# A minibinder for a bacterial PIN domain-containing protein

Target, a bacterial PIN domain-containing protein: MTMKVYLDNCCYNRPYDDQNYLSISLETQAKLLVQLLIKEKHLELASSFILDYENSCNPYMDRKTAIKNFLNDNVSDYVCSEKSEEVITKAEIVMATGVKMKDSCHIVCAEMMKCDYLLSTDKGMLKYKSDTLKLLNPIEFIDLLNGGNKNDD

Starting binder, 89 residues: MSKLIKISIRSFASVLASLYKLQKLLETGDPEEASRIIEPMLDYLEGQIKELEDAAKKHPKKRSVWEQLARLYRSPYRILKNLLPRRER

Co-folded model of the target and the binder:
Amino acid sequence: MTMKVYLDNCCYNRPYDDQNYLSISLETQAKLLVQLLIKEKHLELASSFILDYENSCNPYMDRKTAIKNFLNDNVSDYVCSEKSEEVITKAEIVMATGVKMKDSCHIVCAEMMKCDYLLSTDKGMLKYKSDTLKLLNPIEFIDLLNGGNKNDD
Amino acid sequence: MSKLIKISIRSFASVLASLYKLQKLLETGDPEEASRIIEPMLDYLEGQIKELEDAAKKHPKKRSVWEQLARLYRSPYRILKNLLPRRER
Repeated sequence: MTMKVYLDNCCYNRPYDDQNYLSISLETQAKLLVQLLIKEKHLELASSFILDYENSCNPYMDRKTAIKNFLNDNVSDYVCSEKSEEVITKAEIVMATGVKMKDSCHIVCAEMMKCDYLLSTDKGMLKYKSDTLKLLNPIEFIDLLNGGNKNDD
Repeated sequence: MSKLIKISIRSFASVLASLYKLQKLLETGDPEEASRIIEPMLDYLEGQIKELEDAAKKHPKKRSVWEQLARLYRSPYRILKNLLPRRER
């Protein structure tokens, strides 16, 4: 069964953050590995009108275009803007736990699509506990795929 | 996905997870202890980059995958190299 993953905007933009910090560089490489697995169809990719809107606001044309092309080429499940009222209503419930509005919308979209994982580098967002969605840093995610190096076949 | 590509992906994931666990030691710990961890990792990463670049030449059907894997290794390599003590001028 193919796992379905949703990456938030900060995860997509991690390669453009200061790579002189080891944690940022490692998170970048983990996220790029996830993108490779998606391109090779070992993971199913989900996205949303929220993510598309955030990317459209990116002032750096090269970054905006690279992310847009990856999404267009690989997305297989999508929450469209026609669902915006449902997303916002559900996001208010997530916000009550302390998650910011934009992040809450991502979580709701991922839950609506029944994603297995939401990948993010935002520590505040990663504290949210969902019944159905696992929120992970991309490093934690690839470590999980590798079986934590304990039961390697 | 070929068996060889799967092995390379598992190896890369293991390296990243190990470095992430050790990042505080590598950035802020004793320089001699950090160097003892970093130097073998640089040797390993350099060898892996070379193997992946060679695989890209050898297997043109999946060249893009091999090249992307090699690129994934280069950023941690540069960062770890910069953590080693520099020579004095």

The site on the target is mostly helical. The stretch from Leu22 to Glu40 presents Leu22, Leu26, Leu32, Leu33 and Leu36 among polar residues such as Ser25 and Gln29, while Ile139, Ile142, Asp143 and Asn146 form a neighboring patch. The binder covers this surface with its first and third helices. All structures and binding effects described here are computed, not measured. Each design is compared with the parent sequence, the best one so far, which at first is the starting binder.

## The third helix and the target's leucines

Design 1 combines Val65Ile and Gln68Leu, and predicted affinity decreases sharply. In the parent sequence, binder Val65 lies against target Glu40 and binder Gln68 against target Leu36. Both changes add hydrophobic surface, but the variant cannot be placed reliably on the target, and neither change can be singled out as the cause.

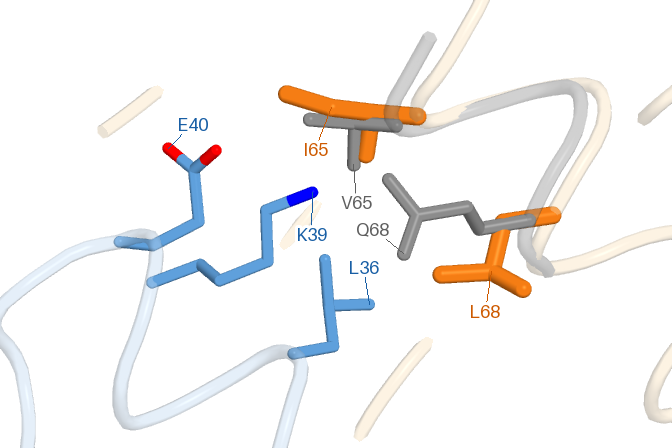
Val65Ile and Gln68Leu near target Leu36, Lys39 and Glu40, with old side chains in gray, new ones in orange and target residues in blue. Only one of the repeated predictions is pictured each time, with dashes for its possible hydrogen bonds; the description keeps to bonds found in a majority of the models.

Ile79Phe, in design 2, is strongly disfavored by the calculation. Binder Ile79 rests against target Leu22 and Ser25. A rigid aromatic ring may be too large for this spot, although no dependable model of the complex emerges to show it.

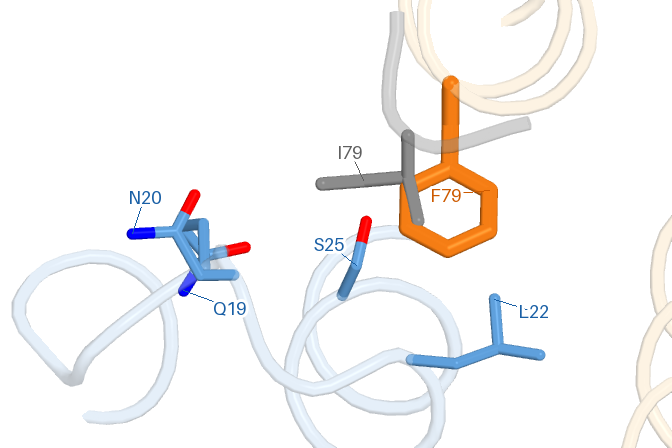
Ile79Phe beside target Gln19, Asn20, Leu22 and Ser25.

## Both helices across the site

Design 3 carries Ala13Gly, which is expected to reduce affinity greatly. The methyl group of binder Ala13 touches target Ile142. Glycine removes that group and tends to destabilize helices, and either effect could explain why the binder no longer settles in a clear position.

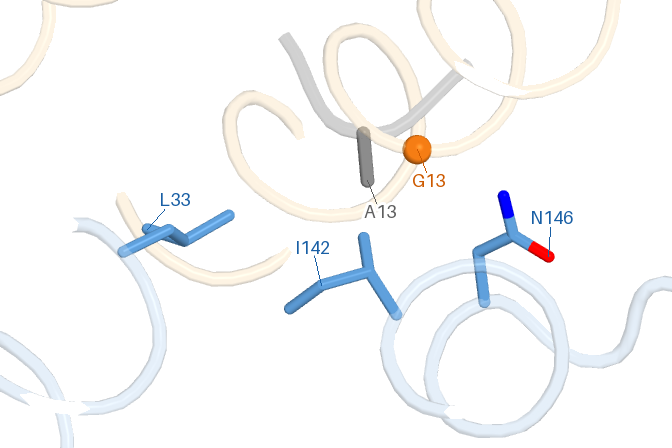
Ala13Gly with target Leu33, Ile142 and Asn146.

With Gln23His and Leu72Asn together in design 4, predicted affinity decreases steeply and the binding mode becomes uncertain. Binder Gln23 originally meets target Leu22 and Ser23, while binder Leu72 sits against target Leu32 and Leu33. A polar amide is a poor partner for those leucines, but the histidine may contribute too.

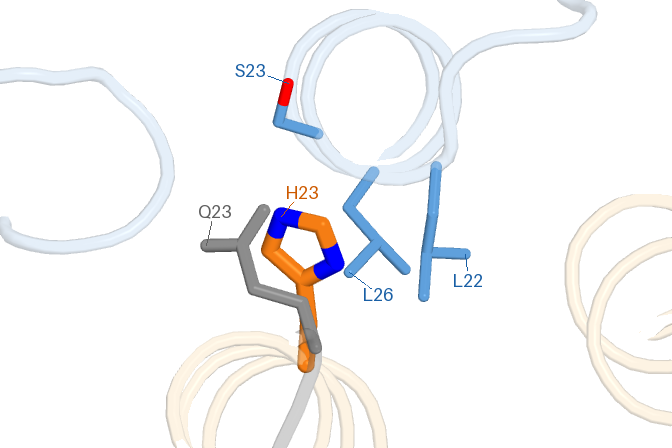
Gln23His near target Leu22, Ser23 and Leu26.

Design 5 makes the single change Leu72Tyr and is heavily disfavored by the calculation. It yields no trustworthy placement from which to read new contacts. Plausibly, target Leu32 and Leu33 accommodate a bulky ring with a polar hydroxyl less easily than the original aliphatic side chain.

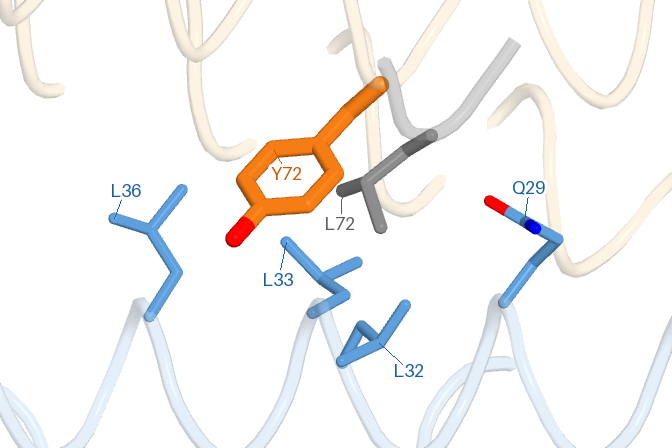
Leu72Tyr among target Gln29, Leu32, Leu33 and Leu36.

## The polar margins of the site

For Ser14Gln, design 6, predicted affinity decreases by a wide margin, and the complex is poorly defined. Binder Ser14, on the first helix, only grazes target Asn146. So faint a contact does not explain the size of the effect.

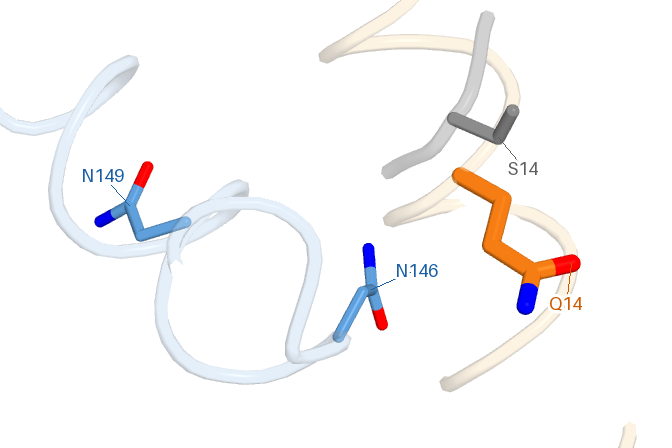
Ser14Gln near target Asn146 and Asn149.

Design 7 pairs Ala17Ile with Gln23Glu and is expected to reduce affinity substantially. Binder Ala17 lies against target Asp143, where a branched hydrocarbon could crowd the carboxylate. The glutamate adds a charge where the binder's neutral Gln23 meets target Leu22 and Ser23. The modelled arrangement is unreliable, and the two effects cannot be separated.

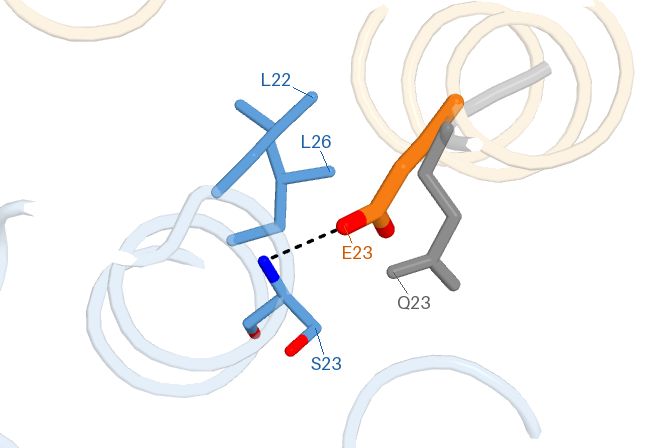
Gln23Glu alongside target Leu22, Ser23 and Leu26.

The calculation strongly disfavors design 8, Tyr20Val. Binder Tyr20 spans target Ser23, Leu26, Glu27 and Ile139, and hydrogen bonds to that glutamate. Valine has neither the reach nor the hydroxyl, which probably explains why no convincing complex is found.

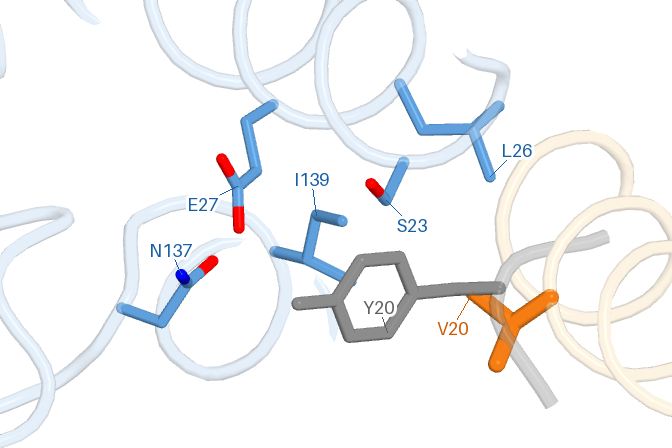
Tyr20Val with target Ser23, Leu26, Glu27, Asn137 and Ile139.

Gln23Asp and Leu69Val make up design 9, for which predicted affinity decreases markedly. Both shorten a contacting side chain: binder Gln23 reaches target Leu22 and Ser23, and binder Leu69 reaches target Leu36. Both new residues are also poorer helix formers. The binder's position is left unresolved, as is each change's share of the loss.

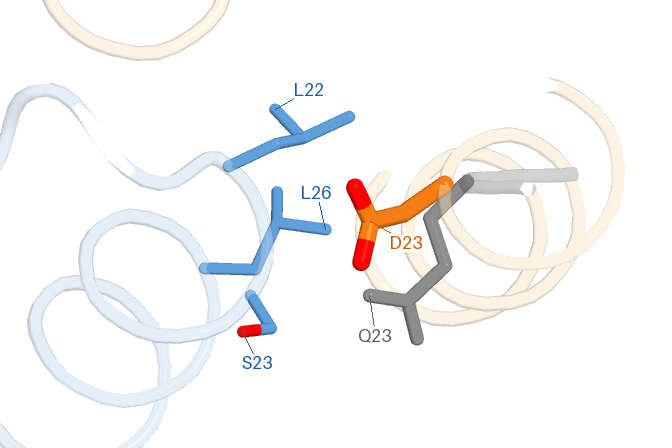
Gln23Asp close to target Leu22, Ser23 and Leu26.

Design 10, Glu27Trp, is expected to reduce affinity considerably. The binder's Glu27 touches target Leu22 and hydrogen bonds to its backbone. Tryptophan cannot accept a hydrogen bond as a carboxylate does, so it likely forfeits this anchor. The variant has no well-supported binding geometry of its own.

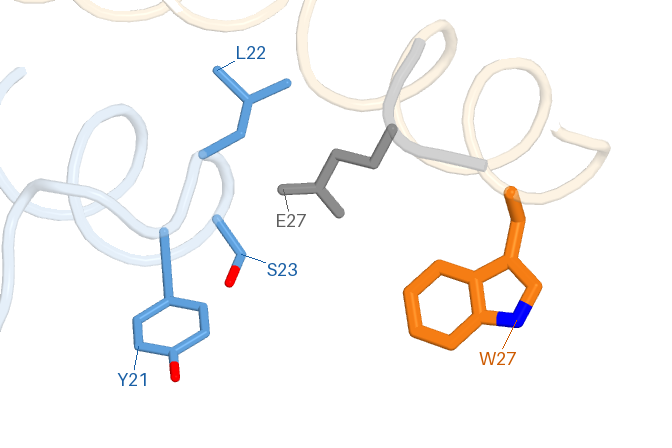
Glu27Trp laid onto the parent sequence's pose, near target Tyr21, Leu22 and Ser23.

In design 11, Ser14Asn accompanies Tyr20Met, and the pair is strongly disfavored by the calculation, again without a credible complex. Methionine lacks the ring and hydroxyl that binder Tyr20 presents to target Leu26, Ile139 and Glu27. However, binder Ser14, near target Asn146, was also sensitive to a change on its own, so either position could be responsible.

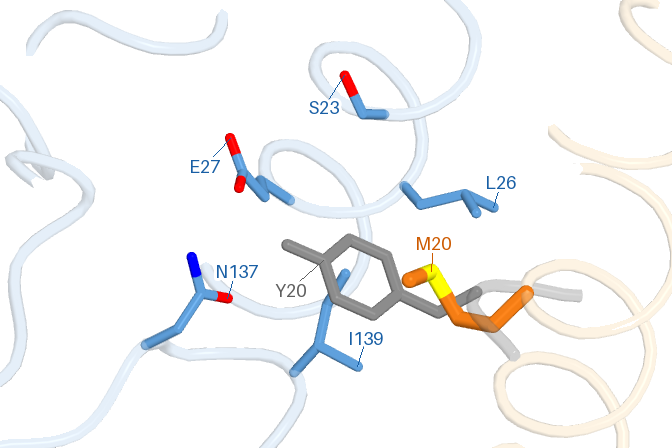
Tyr20Met with target Ser23, Leu26, Glu27, Asn137 and Ile139.

## Around target Leu32 and Leu33

Design 12 introduces Leu72Met, and predicted affinity increases. Binder Met72 keeps the leucine's contacts with target Leu32 and Leu33. Elsewhere, binder Arg10 gains contact with target Asn146, and binder Pro76 loses contact with target Gln29. Methionine is nonpolar, unbranched and flexible, so it may fit the same surface with less strain. This design becomes the parent sequence.

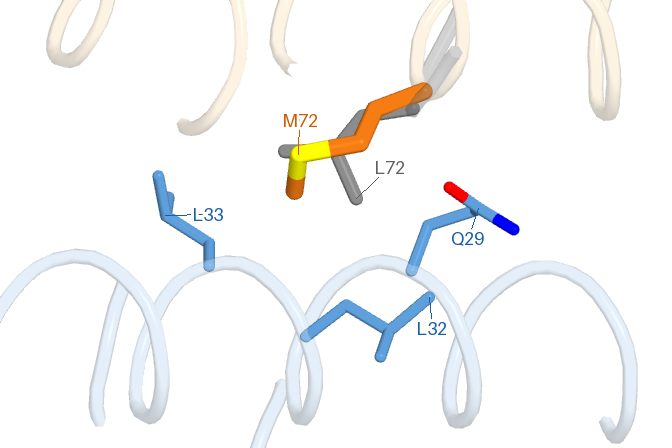
Leu72Met beside target Gln29, Leu32 and Leu33.

Met72Phe, design 13, is expected to reduce affinity. The ring still meets target Leu32 and Leu33 and extends to Leu36, but binder Leu69 loses its own contact with that leucine. The phenylalanine seems to displace a neighbor more than it adds useful packing. Together with the tyrosine result, this suggests that rings suit the position poorly, and Met72 stays.

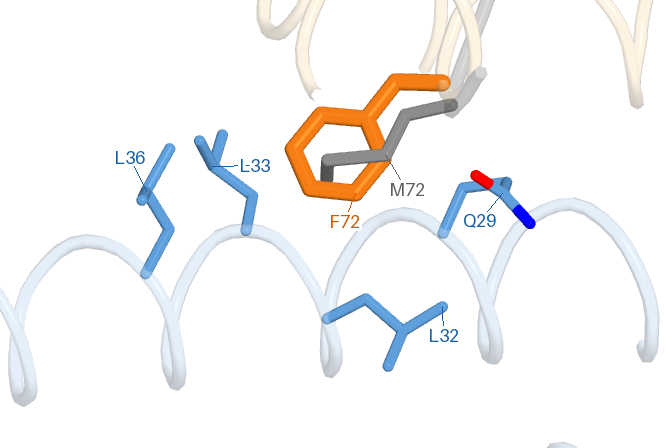
Met72Phe among target Gln29, Leu32, Leu33 and Leu36.

Design 14 changes the first helix with Phe12Leu and is strongly favored by the calculation. Binder Phe12 touches target Gln29 and Leu33, whereas the leucine touches only Leu33. Binder Pro76 now reaches target Leu26, while binder Leu16, Gln23 and Gln68 lose contact with target Ala30, Leu22 and Leu36, respectively. These contacts alone do not explain the gain, though a smaller side chain may let the helices seat more comfortably. Leu12 joins Met72 in the parent sequence.

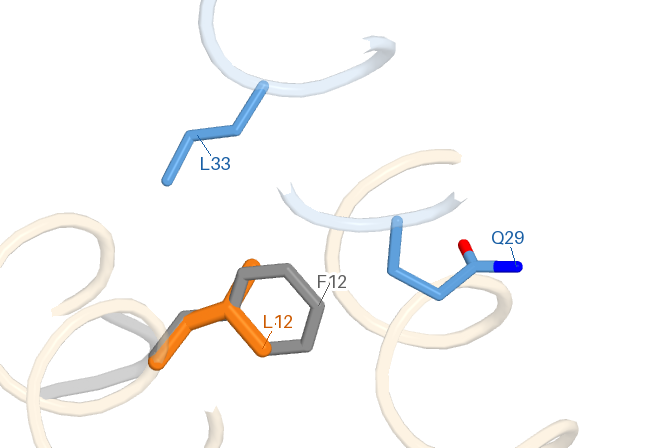
Phe12Leu next to target Gln29 and Leu33.

## Along the third helix

Design 15 combines Val65Ile with Ile79Val and is expected to enhance affinity. Binder Val65 by now lies against target Leu36, and isoleucine keeps that contact. Binder Val79 retains target Leu22 and adds Asn20. The binder's Leu26 and Leu80 also gain contact with target Leu22, and its Ser75 gains a hydrogen bond to target Gln29. Meanwhile, binder Lys62 loses its salt bridge to target Glu40, and binder Leu69 moves off target Leu36.

The third helix may be settling closer around target Leu22, but neither change can be credited alone. Val65Ile also appeared in design 1, so its effect has to be read with its partner and background. Both changes enter the parent sequence.

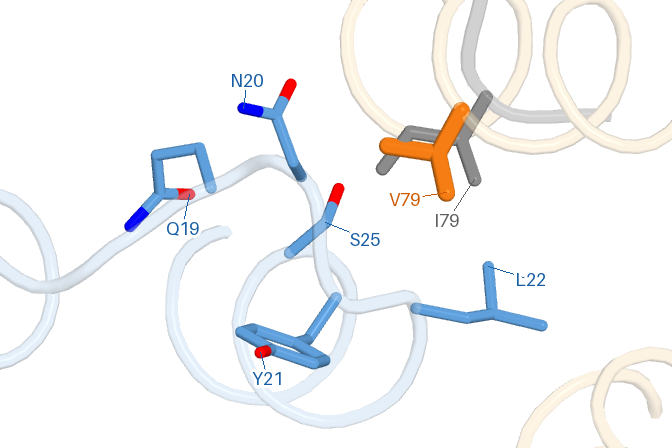
Ile79Val near target Asn20, Tyr21, Leu22 and Ser25.

With Ser75Leu in design 16, predicted affinity decreases. Binder Ser75 hydrogen bonds to target Ser25 and Gln29. Leucine touches target Gln19 and Ser25 but can form neither bond, and a new contact between binder Pro76 and target Gln29 apparently does not compensate. Ser75 is retained.

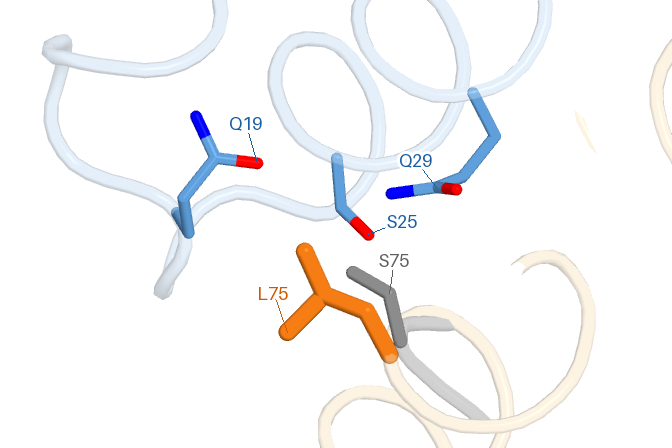
Ser75Leu with target Gln19, Ser25 and Gln29.

## What the target wants from a binder

The best design overall is design 15, carrying Phe12Leu, Val65Ile, Leu72Met and Ile79Val. Its interface is modelled with confidence, and its predicted affinity is far above that of the starting binder.

Final binder: MSKLIKISIRSLASVLASLYKLQKLLETGDPEEASRIIEPMLDYLEGQIKELEDAAKKHPKKRSIWEQLARMYRSPYRVLKNLLPRRER

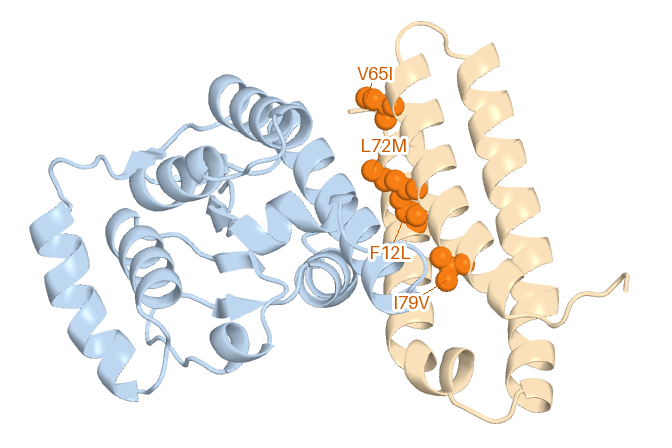
The whole final complex, with the target in pale blue, the binder in pale orange and side chains that differ from the start as orange spheres.

The predictions favor aliphatic side chains of moderate size against the target's leucines: binder Leu12 at target Leu33, and flexible Met72 at target Leu32 and Leu33. Binder Ile65 at target Leu36 and Val79 at target Leu22 are supported as a pair. The binder's Ala13 is best kept against target Ile142, and its Ser14 is also preferred, for unclear reasons.

They also favor keeping the hydrogen bonding groups. Binder Tyr20 offers a ring to target Leu26 and Ile139 and a hydroxyl to target Glu27. The binder's own Glu27 engages the backbone of target Leu22, and its small, polar Ser75 bridges target Ser25 and Gln29. Binder Ala17, Gln23, Gln68 and Leu69 were changed only in pairs, so their individual needs remain open.

On this evidence, the things to avoid are aromatic rings at binder positions 12, 27, 72 and 79, glycine at 13, and trading the hydrogen bonds at 20, 27 or 75 for hydrophobic surface.